Q: The target is a DUF4326 domain-containing protein from Actinomycetes, possibly a single domain of it: MPQRIQRKRTKGWRMPEGAIYVGRPTIFGNPFVIGAIADRRYFGIVQQIEVAGPAHAVELYRDWLTNPHSSFITGFARMHPTLIIDKLRGRDLACWCPLSSPCHADVLLEVANS

The starting binder is a nanobody, numbered sequentially along its chain: QVQLVESGGALVQPGGSLRLSCAASGFTISNYIARWYRQAPGKEREWVAGMILGWNIPSYEDSVKGRFTISRDDARNTVYLQMNSLKPEDTAVYYCNVLAYGNYWGQGTQVTVSS

Structure prediction before any mutation:
Amino acid sequence: MPQRIQRKRTKGWRMPEGAIYVGRPTIFGNPFVIGAIADRRYFGIVQQIEVAGPAHAVELYRDWLTNPHSSFITGFARMHPTLIIDKLRGRDLACWCPLSSPCHADVLLEVANS
Amino acid sequence: QVQLVESGGALVQPGGSLRLSCAASGFTISNYIARWYRQAPGKEREWVAGMILGWNIPSYEDSVKGRFTISRDDARNTVYLQMNSLKPEDTAVYYCNVLAYGNYWGQGTQVTVSS
């Protein structure tokens, strides 16, 4: 089963063959930044939502990718799920996040291997 | 309070058809990922089909492509698996799975394909 991998800065660490880095600044990076404001258009009003932590950032990313009617204004083009499937299916995904922490790579694994 | 309930499993002859249903309650499925898994006796549970519900994008395991079709009915908050051209190796307990803010499973429904 494809897995999430923690990319590390330790000497000698190398990306496993076939794994893909999905953090910023790649197109797969999570635009919902912890401690920043995410804007959402709701009935003509821009609603401001503070991104409170890792789980919250991942929840917003999940909605943005899996809800075609998501109204978040991120400044980034939303990837169509077929792009995620085409590029990431069957691949281990690497990010800097500790494996004990929620990470947007979990959402990408879910979408790519649906 | 989230609940998934599978139904429609039955005994059928080879070449027959069945439609499985997965009715969800306690949340609305329309933007989540739904999957069907199956488990034969003494075997590991295996993925069969999935759908990114919000985008209506299905995926299938190779051995069921062209025979099985995943679909949904938002008005009934329900996911289906239409199974055609059934073979003895399709015999298993079939499980519905929904990936939402949690990972939810139904109880399973038995499908038996035998002469």

Where do they meet?

A: On target helices bearing Arg62, Thr66, Pro81 and Glu110, and on nearby loops. The binder's Trp55 lies among target Thr66, Pro68, Arg78, His80 and Pro81, while its Ile33 and Trp47 meet target Ser114. All structures and outcomes here are predictions, with no measurements behind them.

Q: How does a candidate with Asn31 to Lys, Gly54 to Tyr and Ile57 to Tyr compare with our first reference, the starting binder?

A: It is predicted to fall far short. In the reference, CDR1's Asn31 makes a backbone hydrogen bond with target Thr66, and in CDR2, Gly54 grazes target Thr66 and Pro68 while Ile57 rests on Pro81. The candidate has no reliable pose, so the cause is unclear.

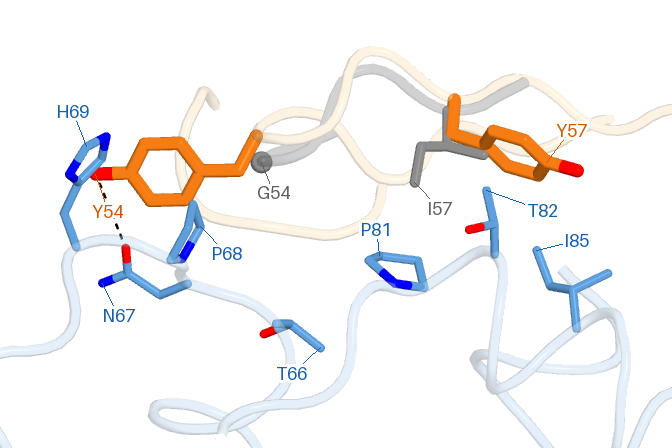
Binder Gly54 to Tyr and Ile57 to Tyr, with old side chains gray, new ones orange, and target residues including Thr66, Pro68 and Pro81 blue. These views use one predicted model apiece and draw its polar contacts as dashes; the description keeps to bonds found in a majority of the models.

Q: Is Tyr101 to Gly, in CDR3, worth making?

A: Probably, yes. A gain in binding is predicted, and this becomes the reference. Tyrosine has no lasting target contact and glycine only brushes target Arg62, so contacts hardly explain it.

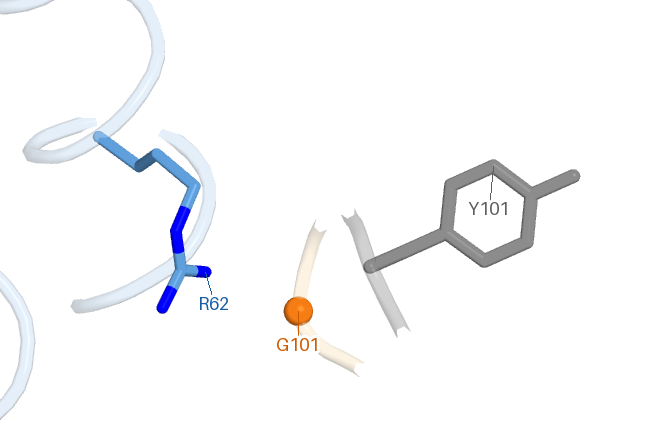
Binder Tyr101 to Gly beside target Arg62.

Q: Do Asn31 to Asp and Ile33 to Arg hurt binding?

A: Yes, predicted binding suffers badly. Asn31 meets target Thr66 and Asn67, and Ile33 nestles against target Glu110, Val111 and Ser114. The candidate cannot be placed confidently. Charge may suit these CDR1 sites poorly, but neither mutation is isolated.

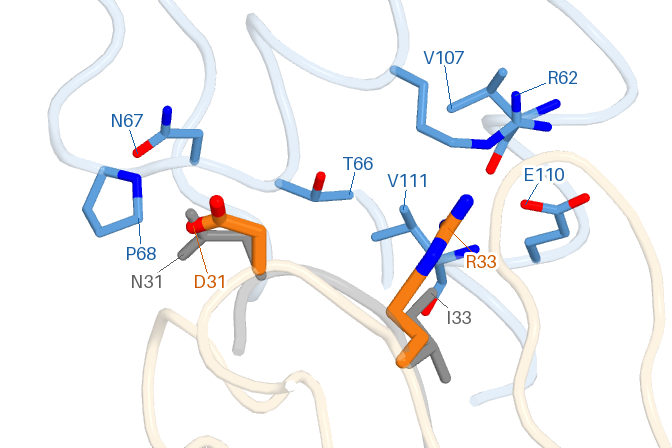
Binder Asn31 to Asp and Ile33 to Arg, overlaid on the reference pose near target Thr66, Glu110 and Val111.

Q: Would Arg35 to Thr tighten or loosen the grip?

A: Loosen it greatly, by prediction. This CDR1 arginine lies against target Ser114, and threonine leaves no dependable pose, perhaps because it lacks the reach or charge.

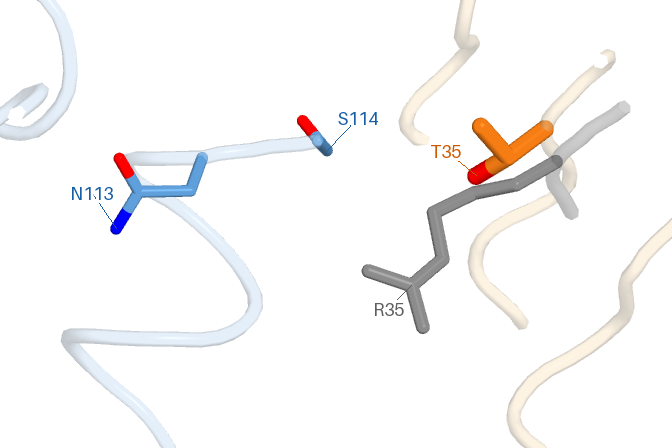
Binder Arg35 to Thr near target Asn113 and Ser114.

Q: How does Pro58 to Ala with Leu99 to Trp compare?

A: It is predicted to far outperform the reference, and replaces it. In CDR3, Leu99 touches only target Glu110, whereas tryptophan's broad ring also reaches Arg62 and Val107. Binder Tyr32 now leans on target Arg62, and binder Arg35 gains a salt bridge to target Glu110 and a hydrogen bond to its backbone. Position 58 has no steady contact either way, so tryptophan seems the likelier cause, though this candidate cannot separate them.

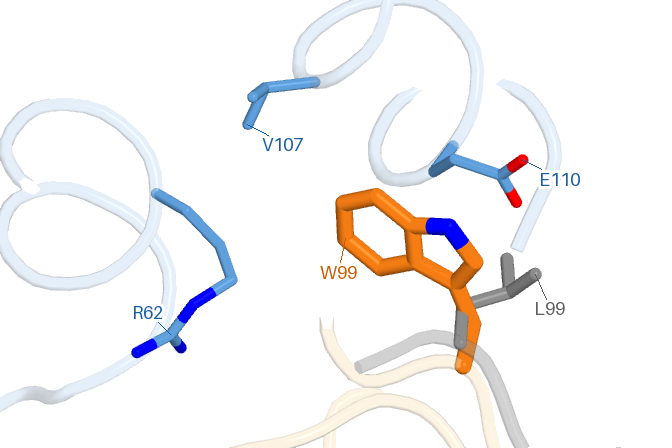
Binder Leu99 to Trp among target Arg62, Val107 and Glu110.

Q: Is Gly54 to Arg worth it?

A: Probably not; binding is predicted to fall sharply. Glycine skims target Thr66 and Pro68. Arginine presses against target Asn67 and Pro68, and binder Asn31 loses its contact with Asn67, which suggests crowding.

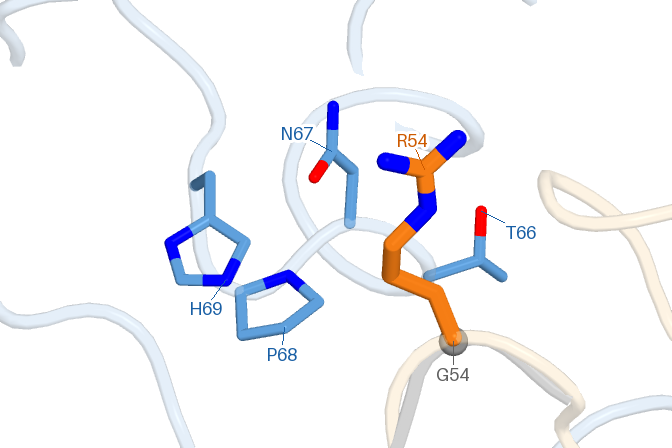
Binder Gly54 to Arg near target Asn67 and Pro68.

Q: Do Ile52 to Val, Ile57 to Val and Ala100 to Thr hurt?

A: No, they are predicted to help, and all enter the reference. In CDR2, residue 52 shifts from target Ser114 to Pro81, and residue 57 keeps Pro81 while adding target Thr82. In CDR3, residue 100 goes from grazing target Arg62 to a backbone hydrogen bond with it. Binder Ser59 loses its hydrogen bond to target Arg89. The smaller valines may fit better, but the credit belongs to the set.

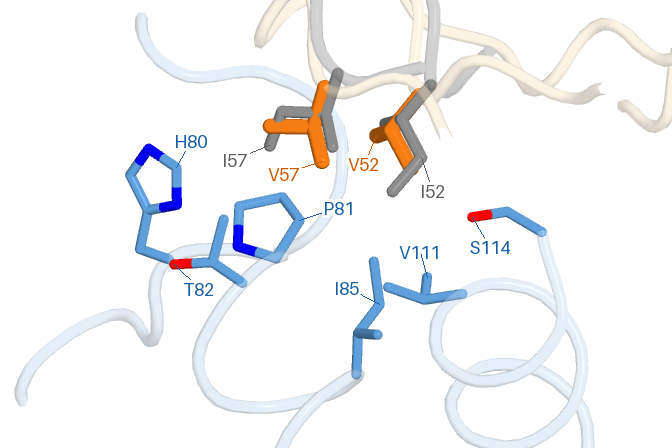
Binder Ile52 to Val and Ile57 to Val near target Pro81, Thr82 and Ser114.

Q: Would Trp99 to Leu tighten or loosen the grip?

A: It is expected to loosen it. Leucine keeps target Glu110 but loses Arg62 and Val107. Binder Tyr32 also leaves Arg62, and binder Arg35 trades its bonds to Glu110 for contact with target Ser114. This isolates tryptophan's contribution, which apparently includes supporting its neighbours.

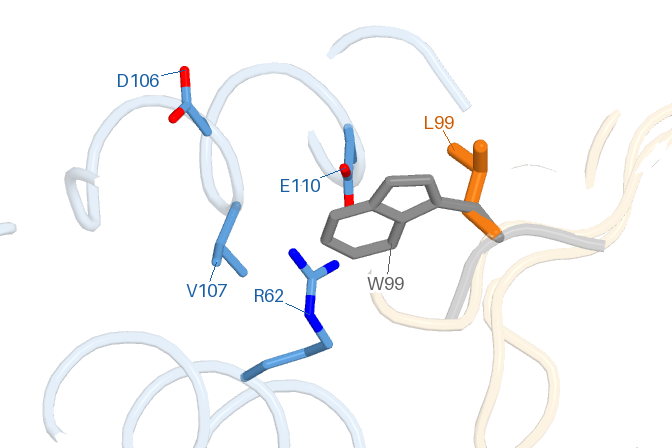
Binder Trp99 to Leu among target Arg62, Val107 and Glu110.

Q: How does Trp55 to Met compare with the reference?

A: Its predicted affinity falls short. Methionine keeps target Thr66, Pro68 and Pro81 but loses Arg78, His80 and the hydrogen bond to Leu65's backbone, which its side chain cannot donate. Binder Thr100 also loses its bond to target Arg62. New contacts from binder Asn31 and Val52 apparently fail to compensate.

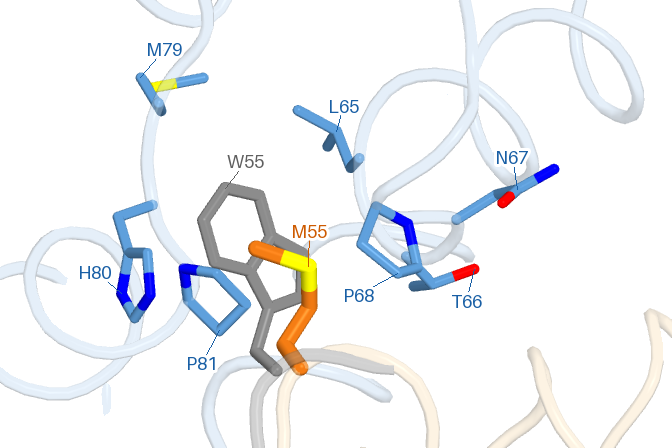
Binder Trp55 to Met near target Leu65, Pro68 and Pro81.

Q: Are Asn31 to Thr, Arg35 to His and Gly54 to Val worthwhile together?

A: Probably not; a large loss is predicted, with no trustworthy pose. The reference uses Asn31 at target Thr66, Arg35 at target Glu110 and Gly54 close to target Pro68. A lost salt bridge or crowding at 54 could each contribute.

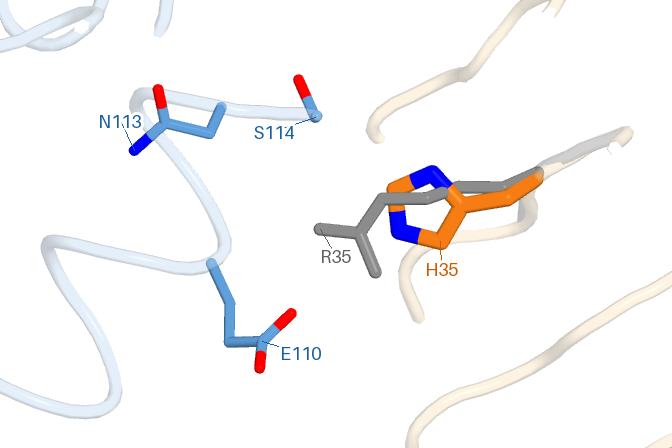
Binder Arg35 to His, overlaid on the reference pose near target Glu110 and Ser114.

Q: Do Ile33 to Asp and Trp55 to Met hurt?

A: Yes, severely in the prediction, and no convincing pose remains. Met55 alone gives up the bond to target Leu65 yet stays docked, which implicates Asp33. It would replace a nonpolar contact with a negative charge beside target Glu110.

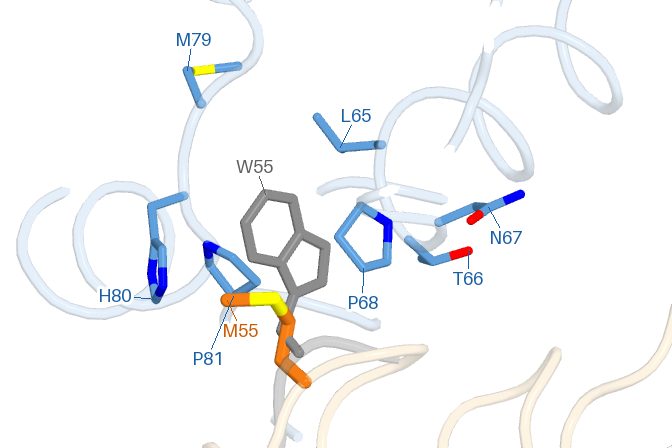
Binder Trp55 to Met, overlaid on the reference pose near target Leu65, Pro68 and Pro81.

Q: Would Asn31 to Thr alone tighten or loosen the grip?

A: Likely neither; computed binding is about the same, and the reference stays. Threonine keeps both the contact with target Asn67 and the backbone hydrogen bond with Thr66, which presumably does not need asparagine's side chain.

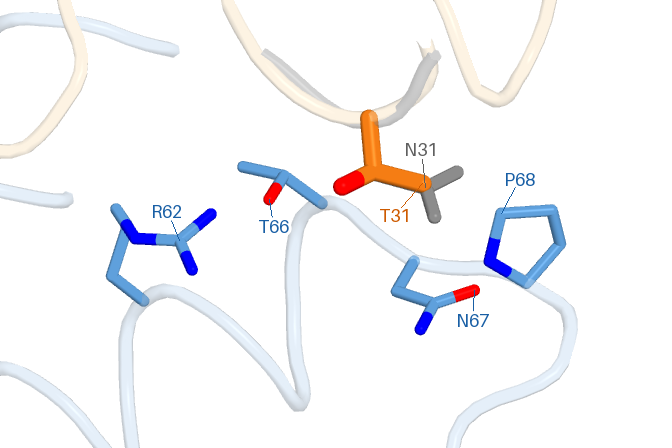
Binder Asn31 to Thr beside target Thr66 and Asn67.

Q: How does Tyr32 to Asp with Thr100 to Glu compare?

A: It is predicted to fall far below the reference. Asp32 keeps tyrosine's contact with target Arg62 and adds a salt bridge, but Glu100 loses threonine's bond there. Binder Trp99 leaves target Val107 and Glu110, and binder Asn31 loses its bond to target Thr66. The new charge pair seems a poor trade.

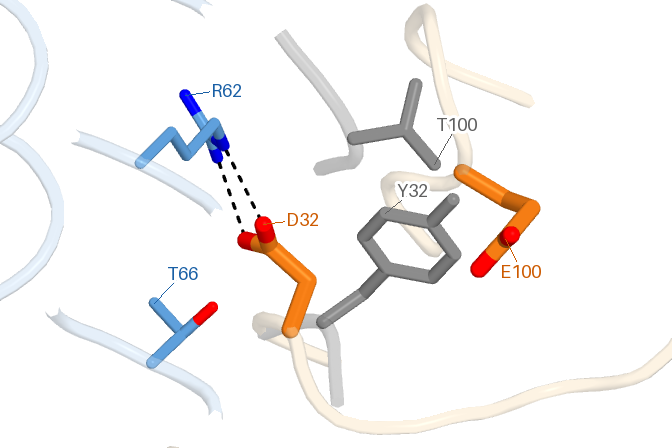
Binder Tyr32 to Asp and Thr100 to Glu near target Arg62 and Thr66.

Q: Is it worth combining Asn31 to Gly, Tyr32 to Leu and Gly50 to Ala?

A: Probably not; predicted binding drops steeply. The original residues meet target Thr66, Arg62 and, faintly, Ser114, respectively. The candidate's placement is too uncertain to blame any one mutation.

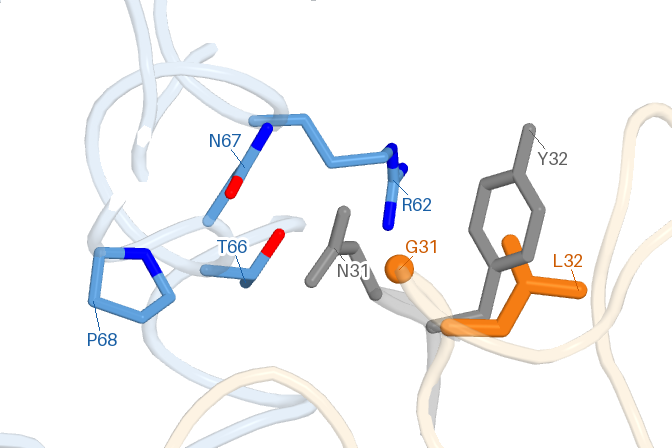
Binder Asn31 to Gly and Tyr32 to Leu near target Arg62, Thr66 and Asn67.

Q: Does Arg35 to His hurt on its own?

A: Yes, it greatly weakens modelled binding and leaves no reliable pose. Histidine is shorter and mostly neutral, so it probably cannot reproduce arginine's salt bridge and hydrogen bond with target Glu110.

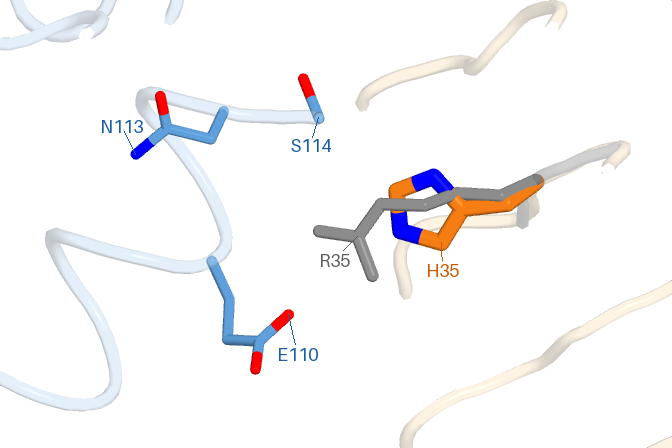
Binder Arg35 to His, overlaid on the reference pose beside target Glu110, Asn113 and Ser114.

Q: Would Trp99 to Val with Gly101 to Ala tighten or loosen the grip?

A: Loosen it markedly, by prediction. Valine retains only target Glu110, binder Tyr32 leaves target Arg62, and binder Arg35 loses its salt bridge. Alanine, like glycine, merely brushes Arg62. As with leucine, the missing ring at 99 is a plausible cause.

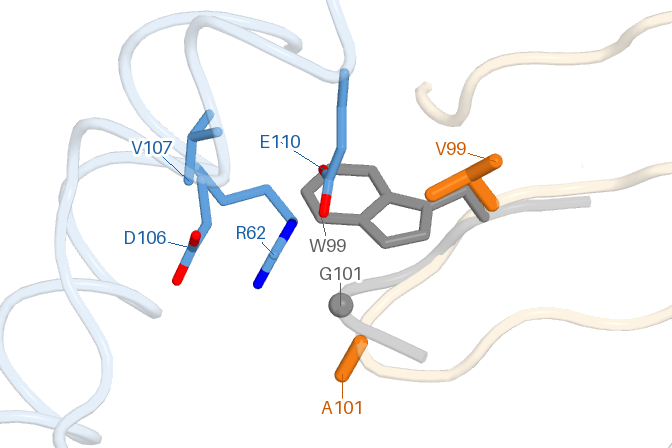
Binder Trp99 to Val and Gly101 to Ala near target Arg62, Val107 and Glu110.

Q: How does Gly50 to Asp with Gly101 to Ile compare?

A: Its predicted binding is far weaker. The glycines lightly touch target Ser114 and Arg62, respectively. Larger side chains may not fit, but without a credible pose that is a guess.

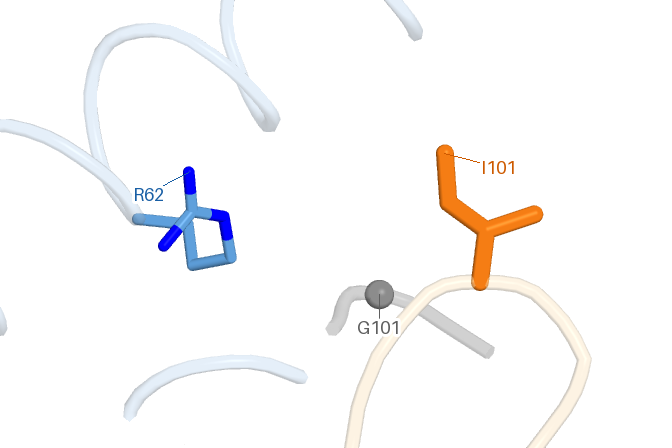
Binder Gly101 to Ile, overlaid on the reference pose beside target Arg62.

Q: Are Gly54 to Asn, Ser59 to Asn and Thr100 to Ser worth making?

A: Probably not; a large fall is predicted. Gly54 skims target Pro68, Ser59 skims target Ile85, Arg89 and Ser114, and Thr100 bonds to target Arg62. No clear pose emerges, though the arginine result makes position 54 a suspect.

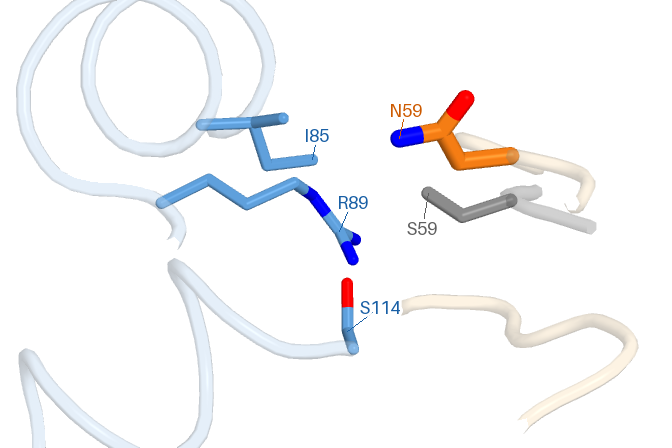
Binder Ser59 to Asn near target Ile85, Arg89 and Ser114.

Q: Which design is best overall?

A: The one carrying Ile52 to Val, Ile57 to Val, Pro58 to Ala, Leu99 to Trp, Ala100 to Thr and Tyr101 to Gly. Its interface is confidently modelled, and it is predicted to bind far better than the start: QVQLVESGGALVQPGGSLRLSCAASGFTISNYIARWYRQAPGKEREWVAGMVLGWNVASYEDSVKGRFTISRDDARNTVYLQMNSLKPEDTAVYYCNVWTGGNYWGQGTQVTVSS

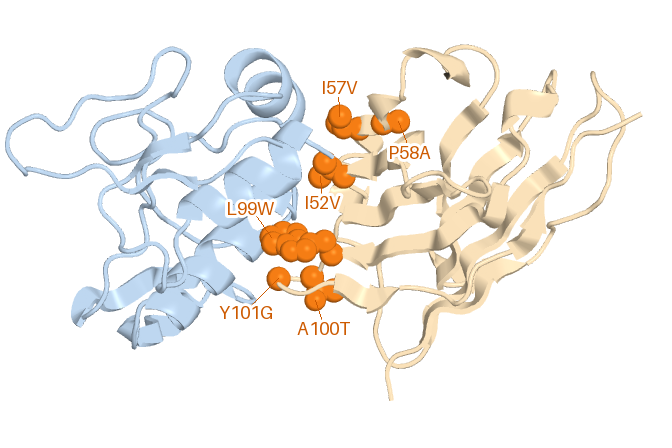
The final complex, with the target pale blue, the binder pale orange and side chains that differ from the start as orange spheres.

Q: What does this target want from a binder?

A: The predictions favor two large aromatic anchors: Trp55, covering target Pro68 and Pro81 and bonding to Leu65's backbone, and Trp99, spanning target Arg62, Val107 and Glu110. Near Glu110, they favor the binder's long, positive Arg35 and nonpolar Ile33. Binder Tyr32 and Thr100 engage target Arg62, framework Trp47 holds target Ser114, and the CDR2 valines meet target Pro81. Binder position 31 accepts asparagine or threonine, while glycine is favored at 54 and 101.

They disfavor shrinking either anchor, shortening Arg35 or adding bulk at 54. Acidic residues at binder positions 31, 32, 33, 50 and 100 also fare poorly, though that evidence comes only from combined mutations.